# Designing a minibinder against inosine-5'-monophosphate dehydrogenase

The target was inosine-5'-monophosphate dehydrogenase from Eubacteriales, possibly just one domain of the enzyme, and the starting design was a 64-residue minibinder. All structures and binding outcomes were computational predictions, not experimental measurements.

Target: MKIRDIMHYEVVMLNPEDTVKKALDLMNEKKINGAPVVDKYRKLQGIVVKADIYRFLIEEGHYDTYPISNIMTKSVVTADIDEDIVDAAQKIIENNIEAIPILEDKKVVGLLSMENIIEHFIELNKRR

Starting design: PETPAERRRRNRVILRLVIRALRRARPGQIELTLRISDDGDLYTVINADGDVYELRLSDVPDDF

This is the structural model for those sequences.
Amino acid sequence: MKIRDIMHYEVVMLNPEDTVKKALDLMNEKKINGAPVVDKYRKLQGIVVKADIYRFLIEEGHYDTYPISNIMTKSVVTADIDEDIVDAAQKIIENNIEAIPILEDKKVVGLLSMENIIEHFIELNKRR
Amino acid sequence: PETPAERRRRNRVILRLVIRALRRARPGQIELTLRISDDGDLYTVINADGDVYELRLSDVPDDF
């Protein structure tokens, strides 16, 4: 079973120049806790999560007008859309992360979370 | 109610069981059921081609 078989392509993406405010507002609106940061060609630049935003904002001299490139994690574990789902799940566990960006032809096309994988198998059982 | 930390721990436990099931059986031979007990605790049941794993998530150690 490949990642492409279960992944939903509806992912919120941010740009490095987006403000912390824009990122937080968008995450609240979409009810998500993180998003990949990509350039204009959808090449991965990093990942931002709400916890990092809040940690950034509680420090004196840090404002929500700063670009998210100041807070994003640049060393990001990823998977290719044609990888086996078991390998993606193993990466999530081994790297102690909650989700990984998915690439197709070196471009970000989605985000795969623990919940996405679990829900897929629950849905399969319900159809039987 | 379940906290975000408890949800993350629950999902990690379930995902480890899914990985084990995927290595033993083809995806179409795996049955995963989530049930909620009367006291609100979550049970995970995975059947991988006749190999059954049942886990009460409240019983899982934090470092599982």

The binder laid its first helix across two target helices. Binder Asn11, Ile14, Leu15, Val18, Ile19 and Leu22 covered a hydrophobic surface that included target Val86, Ala89, Ile93, Met114, Ile118 and Phe121. At one edge, binder Arg8 and Arg12 hydrogen-bonded to target Asn96, and Arg8 paired with Glu98. At the other, binder Leu32 and Leu34 met target Ile122.

Each round mutated the template, meaning the best design so far, and was compared with it. Mutated positions always belong to the binder.

## Round 1

Val18Arg replaced a small helix residue that rested against target Phe121. The calculation strongly disfavored it, and no reliable placement of the binder emerged. A long, charged side chain was probably hard to accommodate against this hydrophobic surface.

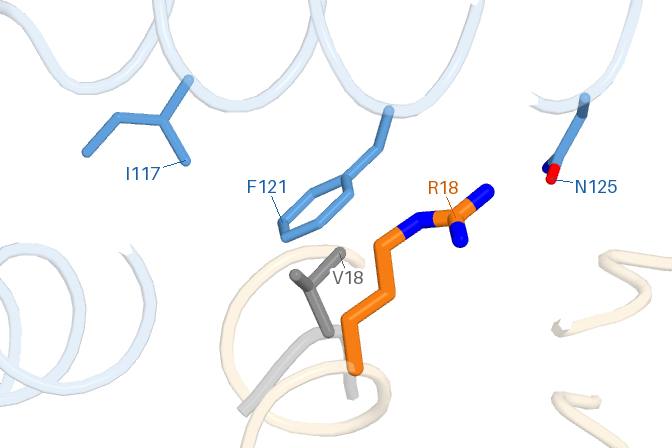
Val18Arg near target Ile117, Phe121 and Asn125, with the old side chain gray, the new one orange and target residues blue. The close-ups each come from a single predicted structure, whose polar contacts are dashed; the text goes by what most predictions agree on, which may be fewer bonds.

## Round 2

Arg23Tyr, Glu31Lys and Leu32Asp came together. Arg23 had touched target Val86, Glu31 had formed a salt bridge with Arg128, and Leu32 had contacted Phe121, Ile122 and Asn125.

Predicted binding was greatly reduced, and the pose became uncertain. Lysine facing arginine and aspartate facing hydrophobic residues were both plausible causes.

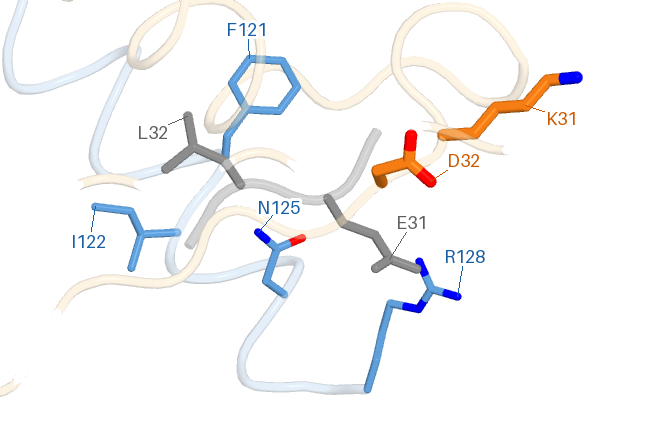
Leu32Asp and Glu31Lys overlaid on the earlier pose, with target Phe121, Ile122, Asn125 and Arg128.

## Round 3

Glu31Leu and Leu32Ile revisited those loop positions, while Leu34Ala shortened a strand residue lying against target Ile122.

Predicted binding was essentially unchanged, so the template stayed. Leu31 lost touch with the target, Ile32 only grazed Phe121, and Ala34 still reached Ile122. The salt bridge to target Arg128 therefore appeared dispensable.

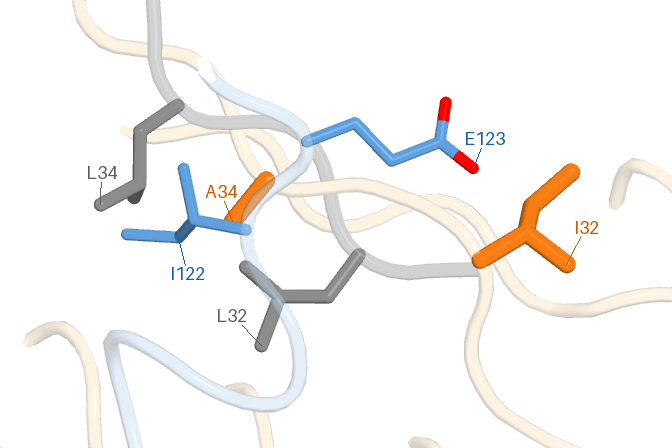
Leu32Ile and Leu34Ala near target Ile122 and Glu123, with the old binder overlaid on the new pose.

## Round 4

Arg8Gln, Leu15Phe and Ile19Met altered the helix. Arg8 had engaged target Asn96 and Glu98, Leu15 had nestled among Ala89, Ile92, Ile93, Met114 and Ile117, and Ile19 had touched Val86 and Ala89.

The calculation showed no real preference, and none was kept. Gln8 hydrogen-bonded to Glu98, Phe15 added Ile118 to the leucine's contacts, and Met19 met Ala89, Gln90 and Ile93. Binder Arg12 lost its hold on target Ile93, so gains and losses may have cancelled.

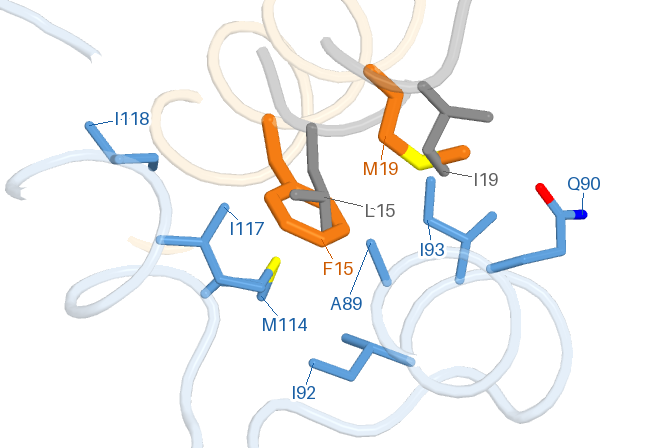
Leu15Phe and Ile19Met among target Ala89, Gln90, Ile92, Ile93, Met114, Ile117 and Ile118.

## Round 5

The mutations were Arg12Trp, Ile14Phe and Leu34Thr. Arg12 had hydrogen-bonded to target Asn96 and the Ile93 backbone, Ile14 had touched Ile118, and Leu34 had touched Ile122.

This set was predicted to destabilize the complex severely and gave no dependable pose. The aromatic rings may have crowded the helix face, and tryptophan could hardly reproduce arginine's hydrogen bonds.

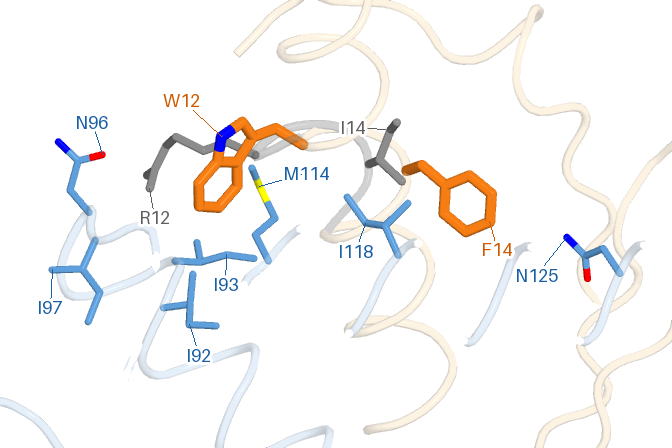
Arg12Trp and Ile14Phe near target Ile93, Asn96, Met114 and Ile118.

## Round 6

Pro27Gly removed a ring at the end of the helix that had touched target Met1. Predicted binding stayed about level, and the proline was retained. Glycine made no lasting contact, suggesting that this peripheral interaction contributed little.

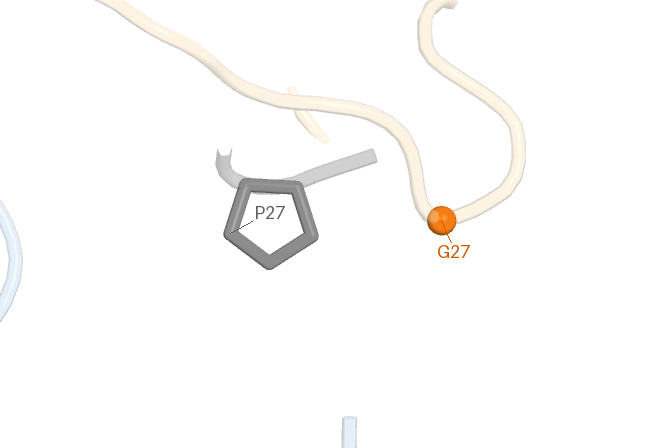
Pro27Gly, with the old binder overlaid on the new pose and no target residue close enough to draw.

## Round 7

Val18Lys again replaced the valine against target Phe121. The variant was predicted to bind more weakly, and its placement was unreliable. The loss was smaller than with arginine, but both results suggested that a long, positively charged side chain suited this spot poorly.

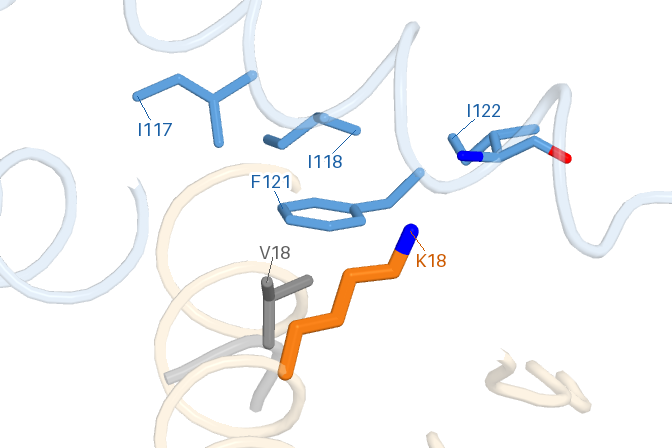
Val18Lys near target Ile117, Ile118, Phe121 and Ile122.

## Round 8

Leu22Ile, Pro27Ile and Leu34Asn were combined. Leu22 had bridged target Val86 and Phe121, Pro27 had touched Met1, and Leu34 had touched Ile122.

Together they were predicted to diminish binding sharply, leaving no trustworthy pose. Branching near the backbone at position 22 might have spoiled the fit, or polar asparagine might have suited Ile122 poorly.

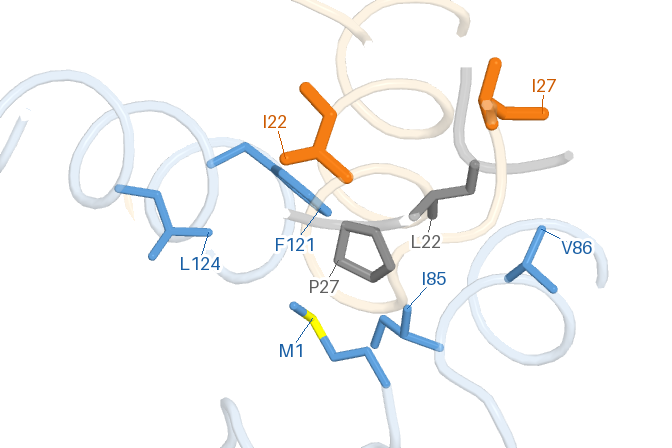
Leu22Ile and Pro27Ile overlaid on the earlier pose, with target Met1, Ile85, Val86, Phe121 and Leu124.

## Round 9

Ile19Val trimmed one carbon from the side chain facing target Val86 and Ala89. Predicted binding improved greatly, and this variant became the template.

Val19 kept Ala89 and traded Val86 for Ile93. Elsewhere, binder Val18 reached target Ile122, Ile30 reached Met1, and Leu32 formed a backbone hydrogen bond with Phe121, while the salt bridge to Arg128 and hydrogen bond to Asn125 disappeared. The smaller side chain probably let the binder settle into a better fit.

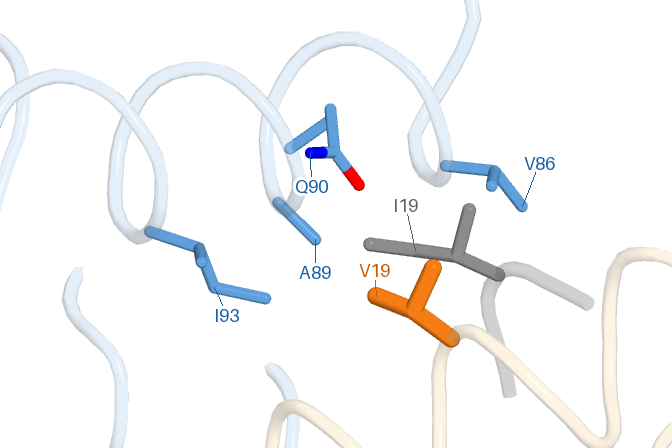
Ile19Val beside target Val86, Ala89, Gln90 and Ile93.

## Round 10

Arg9Glu, Leu34Val and Val60Leu followed. Only Leu34 had been in steady contact, with target Ile122 and Leu124.

The new variant was predicted to bind far more weakly. Val34 kept those neighbors and added a backbone hydrogen bond to Glu123, although binder Asn11 lost a hydrogen bond it had made to target Glu115. These modest changes did not explain so large a drop.

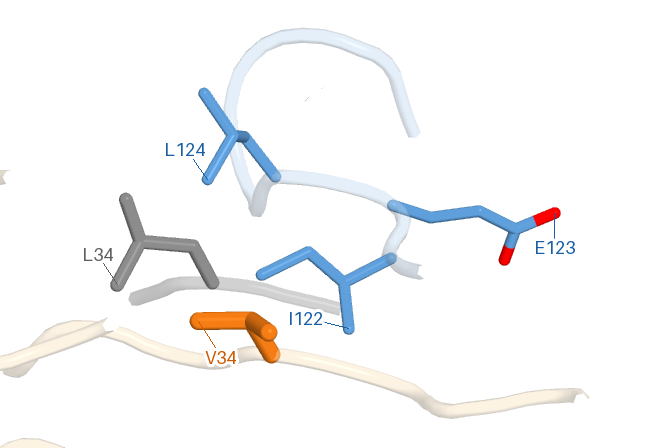
Leu34Val with target Ile122, Glu123 and Leu124.

## Round 11

Asn11Ser, Leu15Ala and Leu32Ala each shortened an interface residue. Asn11 had met target Met114, Glu115 and Ile118, Leu15 had filled the patch around Ile93 and Met114, and Leu32 had lain against Phe121 and Ile122.

The calculation heavily disfavored the set and could not place the binder with confidence. Removing so much hydrophobic surface at once was the likely cause.

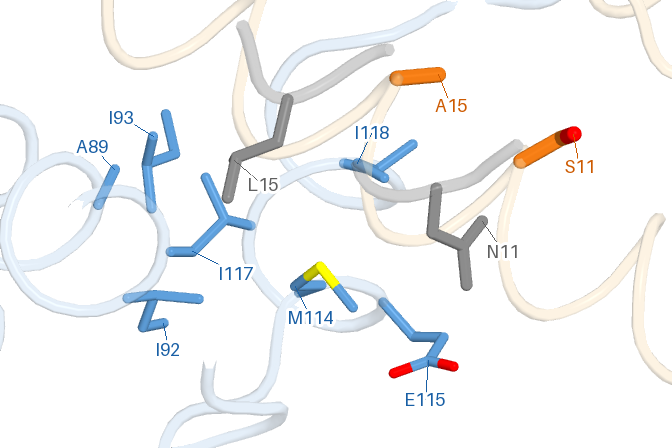
Leu15Ala and Asn11Ser overlaid on the earlier pose, near target Ile93, Met114, Glu115 and Ile118.

## Round 12

Arg12Lys, Ile14Val and Arg23Ile were tried next. Arg12 had contacted target Asn96, Met114 and the Ile93 backbone, Ile14 had touched Ile118, and Arg23 had touched Val86.

Predicted binding hardly moved, and the template stood. Lys12 hydrogen-bonded to Asn96, Val14 kept Ile118, and Ile23 only brushed Val86 and Gln90. Binder Arg7 gained a salt bridge to target Glu115, perhaps offsetting small losses elsewhere.

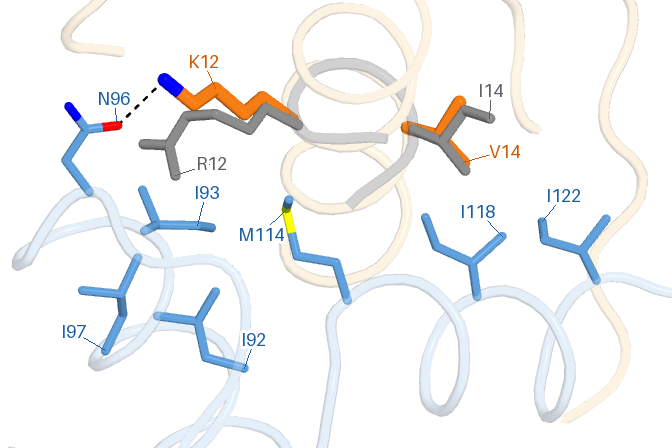
Arg12Lys and Ile14Val near target Ile93, Asn96, Met114 and Ile118.

## Round 13

Val60Leu alone changed a tail residue with no steady target contact. The calculation was indifferent, and the mutation was not adopted. Leucine also stayed clear of the target, which pointed toward Arg9Glu or Leu34Val as the trouble in round 10.

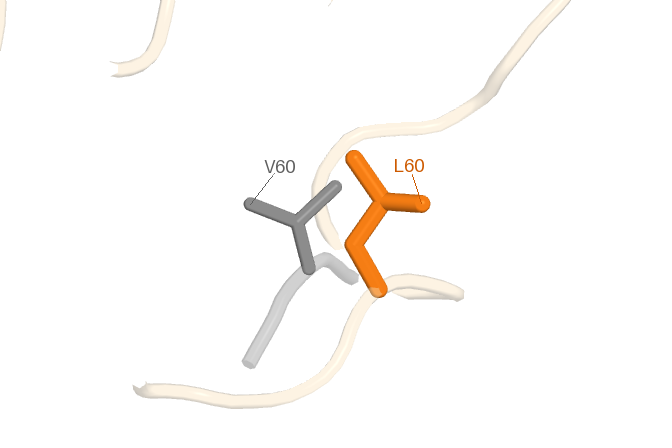
Val60Leu, with no target residue close enough to draw.

## Round 14

Pro4Gly and Val18Phe accompanied Arg12Lys. Pro4 had made no steady contact, Val18 had touched target Phe121 and Ile122, and Arg12 had bonded to the Ile93 backbone.

A large loss of binding was predicted, with no settled pose. Since Lys12 had been tolerated in round 12, suspicion fell on the others, especially Phe18: every larger residue tried there had fared poorly.

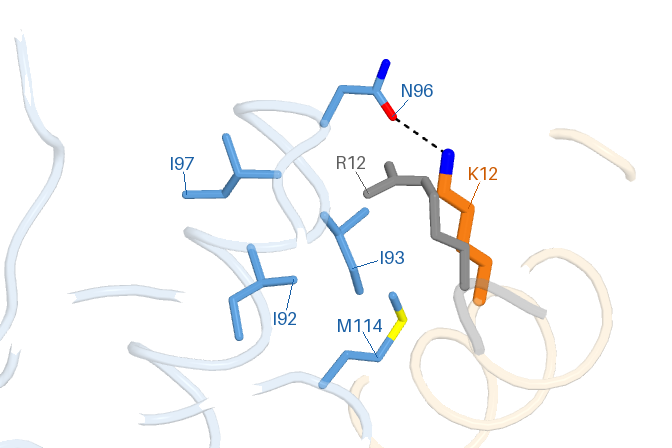
Arg12Lys near target Ile92, Ile93, Asn96, Ile97 and Met114.

## Round 15

Leu15Lys was joined by Thr33Arg and Asp38Ile. Leu15 had occupied the hydrophobic patch around target Ile93 and Met114, Thr33 had skimmed Glu123, and Asp38 had lacked a steady partner.

The trio was predicted to destabilize the complex greatly, and the binder's position was unresolved. Burying a charge at position 15 seemed the likeliest cause, though it was not tested alone.

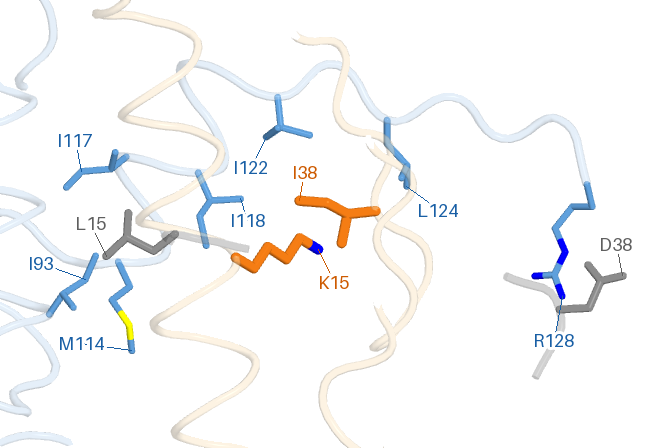
Leu15Lys and Asp38Ile overlaid on the earlier pose, with target Ile93, Met114, Ile117, Ile118, Ile122, Leu124 and Arg128.

## Round 16

Ile30Asn, Val60Leu and Asp62Ser all fell in loops. Ile30 had touched target Met1 and Phe121, while the other two had no steady contacts.

The combination was predicted to boost binding and became the template. Asn30 retained only Phe121, the tail residues remained unengaged, and binder Leu15 gained target Ile118. Val60Leu had been neutral alone, so the other mutations probably mattered, but the contacts offered little explanation.

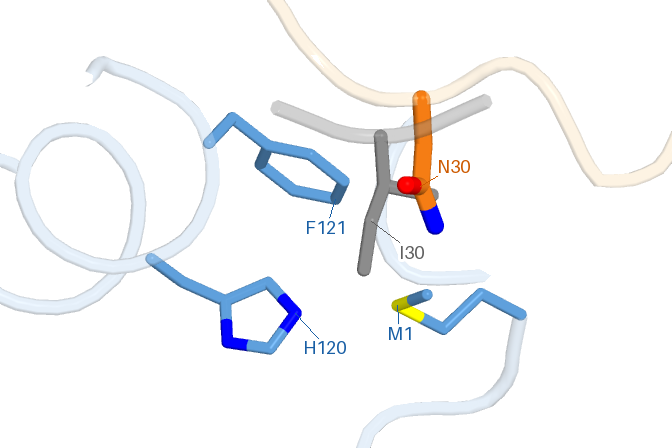
Ile30Asn near target Met1, His120 and Phe121.

## Round 17

Asn11Lys came with Pro27Glu and Gln29Asp. Asn11 had rested on target Met114 and Ile118; the others had no steady partners in this template.

Predicted binding fell steeply. Lys11 formed a salt bridge with Glu115 but left Met114 and Ile118, and binder Asn30 lost target Phe121. The new charge pair apparently could not offset the lost packing or the added acidic residues.

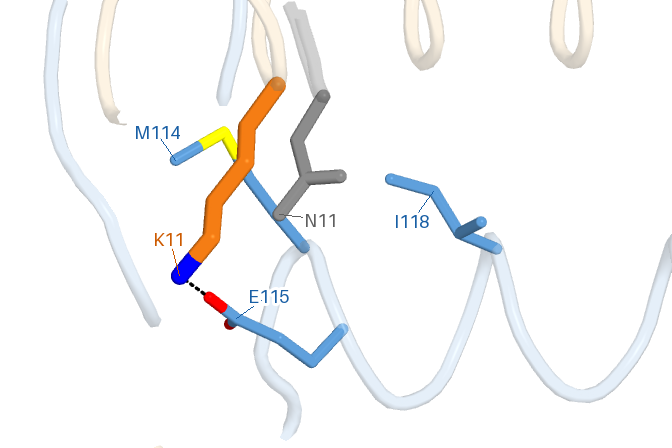
Asn11Lys beside target Met114, Glu115 and Ile118.

## Round 18

Asn11Lys, at the position facing target Met114 and Ile118, was now combined with Val45Phe and Asn47Asp, on a strand that had not engaged the target.

These mutations were strongly disfavored by the calculation. Lys11 paired with Glu115 and kept Ile118, but Phe45 and Asp47 found no partners. Binder Arg12 slipped from target Asn96 and Asn30 from Phe121, suggesting a poorer fit at both edges.

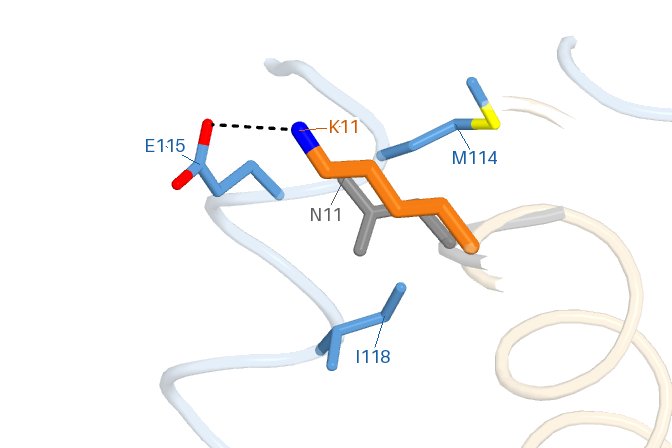
Asn11Lys with target Met114, Glu115 and Ile118.

## Round 19

Asn11Lys, Pro27Glu and Val45Phe were combined. Of the old residues, only Asn11 had touched the target steadily, at Met114 and Ile118.

This variant was predicted to bind more tightly and became the template. The pose shifted: Lys11 lay against Met114 and paired with Glu115, Phe45 reached Phe121 and Ile122, and Glu27 remained free. Binder Ala21 gained target Phe121, Arg26 paired with Asp84, and Arg12 bonded to the Ile97 backbone, while Leu15 left Ala89 and Ile92.

Each mutation had already appeared in a disfavored set. Perhaps Gln29Asp and Asn47Asp had done the harm there, or the new pose required this particular combination.

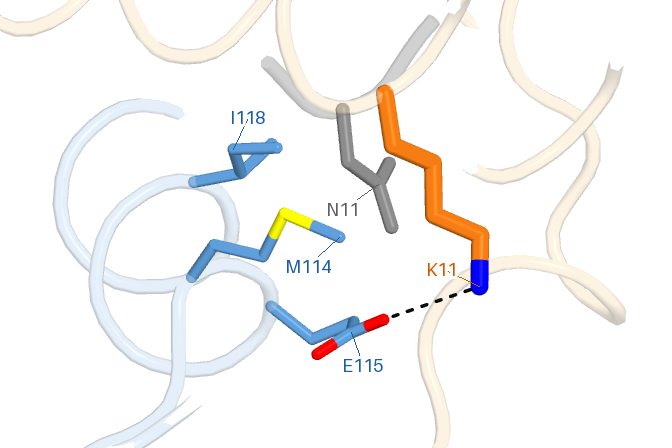
Asn11Lys near target Met114, Glu115 and Ile118.

## The final design

The round 19 design was the best overall, carrying Asn11Lys, Ile19Val, Pro27Glu, Ile30Asn, Val45Phe, Val60Leu and Asp62Ser. It was predicted to bind far more tightly than the start, with a confidently modelled interface.

Final design: PETPAERRRRKRVILRLVVRALRRAREGQNELTLRISDDGDLYTFINADGDVYELRLSDLPSDF

Its tail now joined that interface. Binder Leu60 touched target Glu119 and Ile122, Ser62 hydrogen-bonded to Ser113, and Phe64 lay among Gly34, Val49, Glu98, Ala99 and Leu111. Binder Asp63 made a backbone hydrogen bond with target Asn33, but sat near the like charges of Glu98 and Glu115.

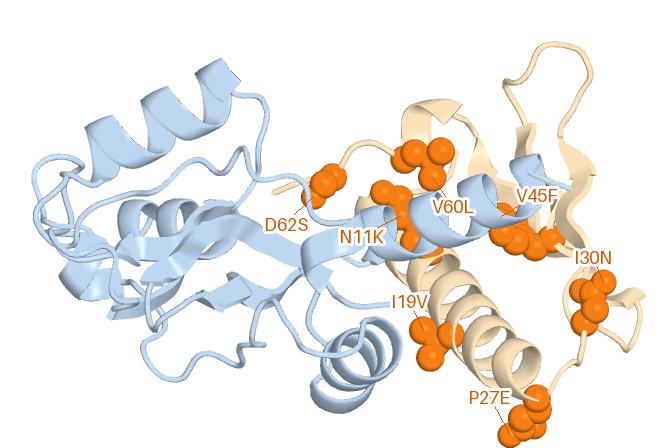
The whole final complex, with the target pale blue, the binder pale orange and side chains that differ from the start as orange spheres.

## What the predictions favor

The predictions favored a closely fitted hydrophobic helix face over target Ile93, Met114, Ile117, Ile118 and Phe121. That meant a sizeable nonpolar residue at binder position 15, an aliphatic one at 14, leucine at 22 and small valines at 18 and 19. Ile19Val was the only gain traced to a single mutation. Binder Leu32, Leu34 and Phe45 extended the cover over target Phe121 and Ile122.

Around this core, the favored design placed Arg8, Lys11 and Arg26 opposite target Glu98, Glu115 and Asp84, with a long hydrogen-bond donor at position 12. A new salt bridge alone did not guarantee a predicted gain.

The clearest thing to avoid was a long, charged side chain at position 18. With less certainty, because they came in combinations, the predictions also argued against aromatic bulk at 12, 14 or 18, alanine or charge at 15 and 32, and polar residues at 34.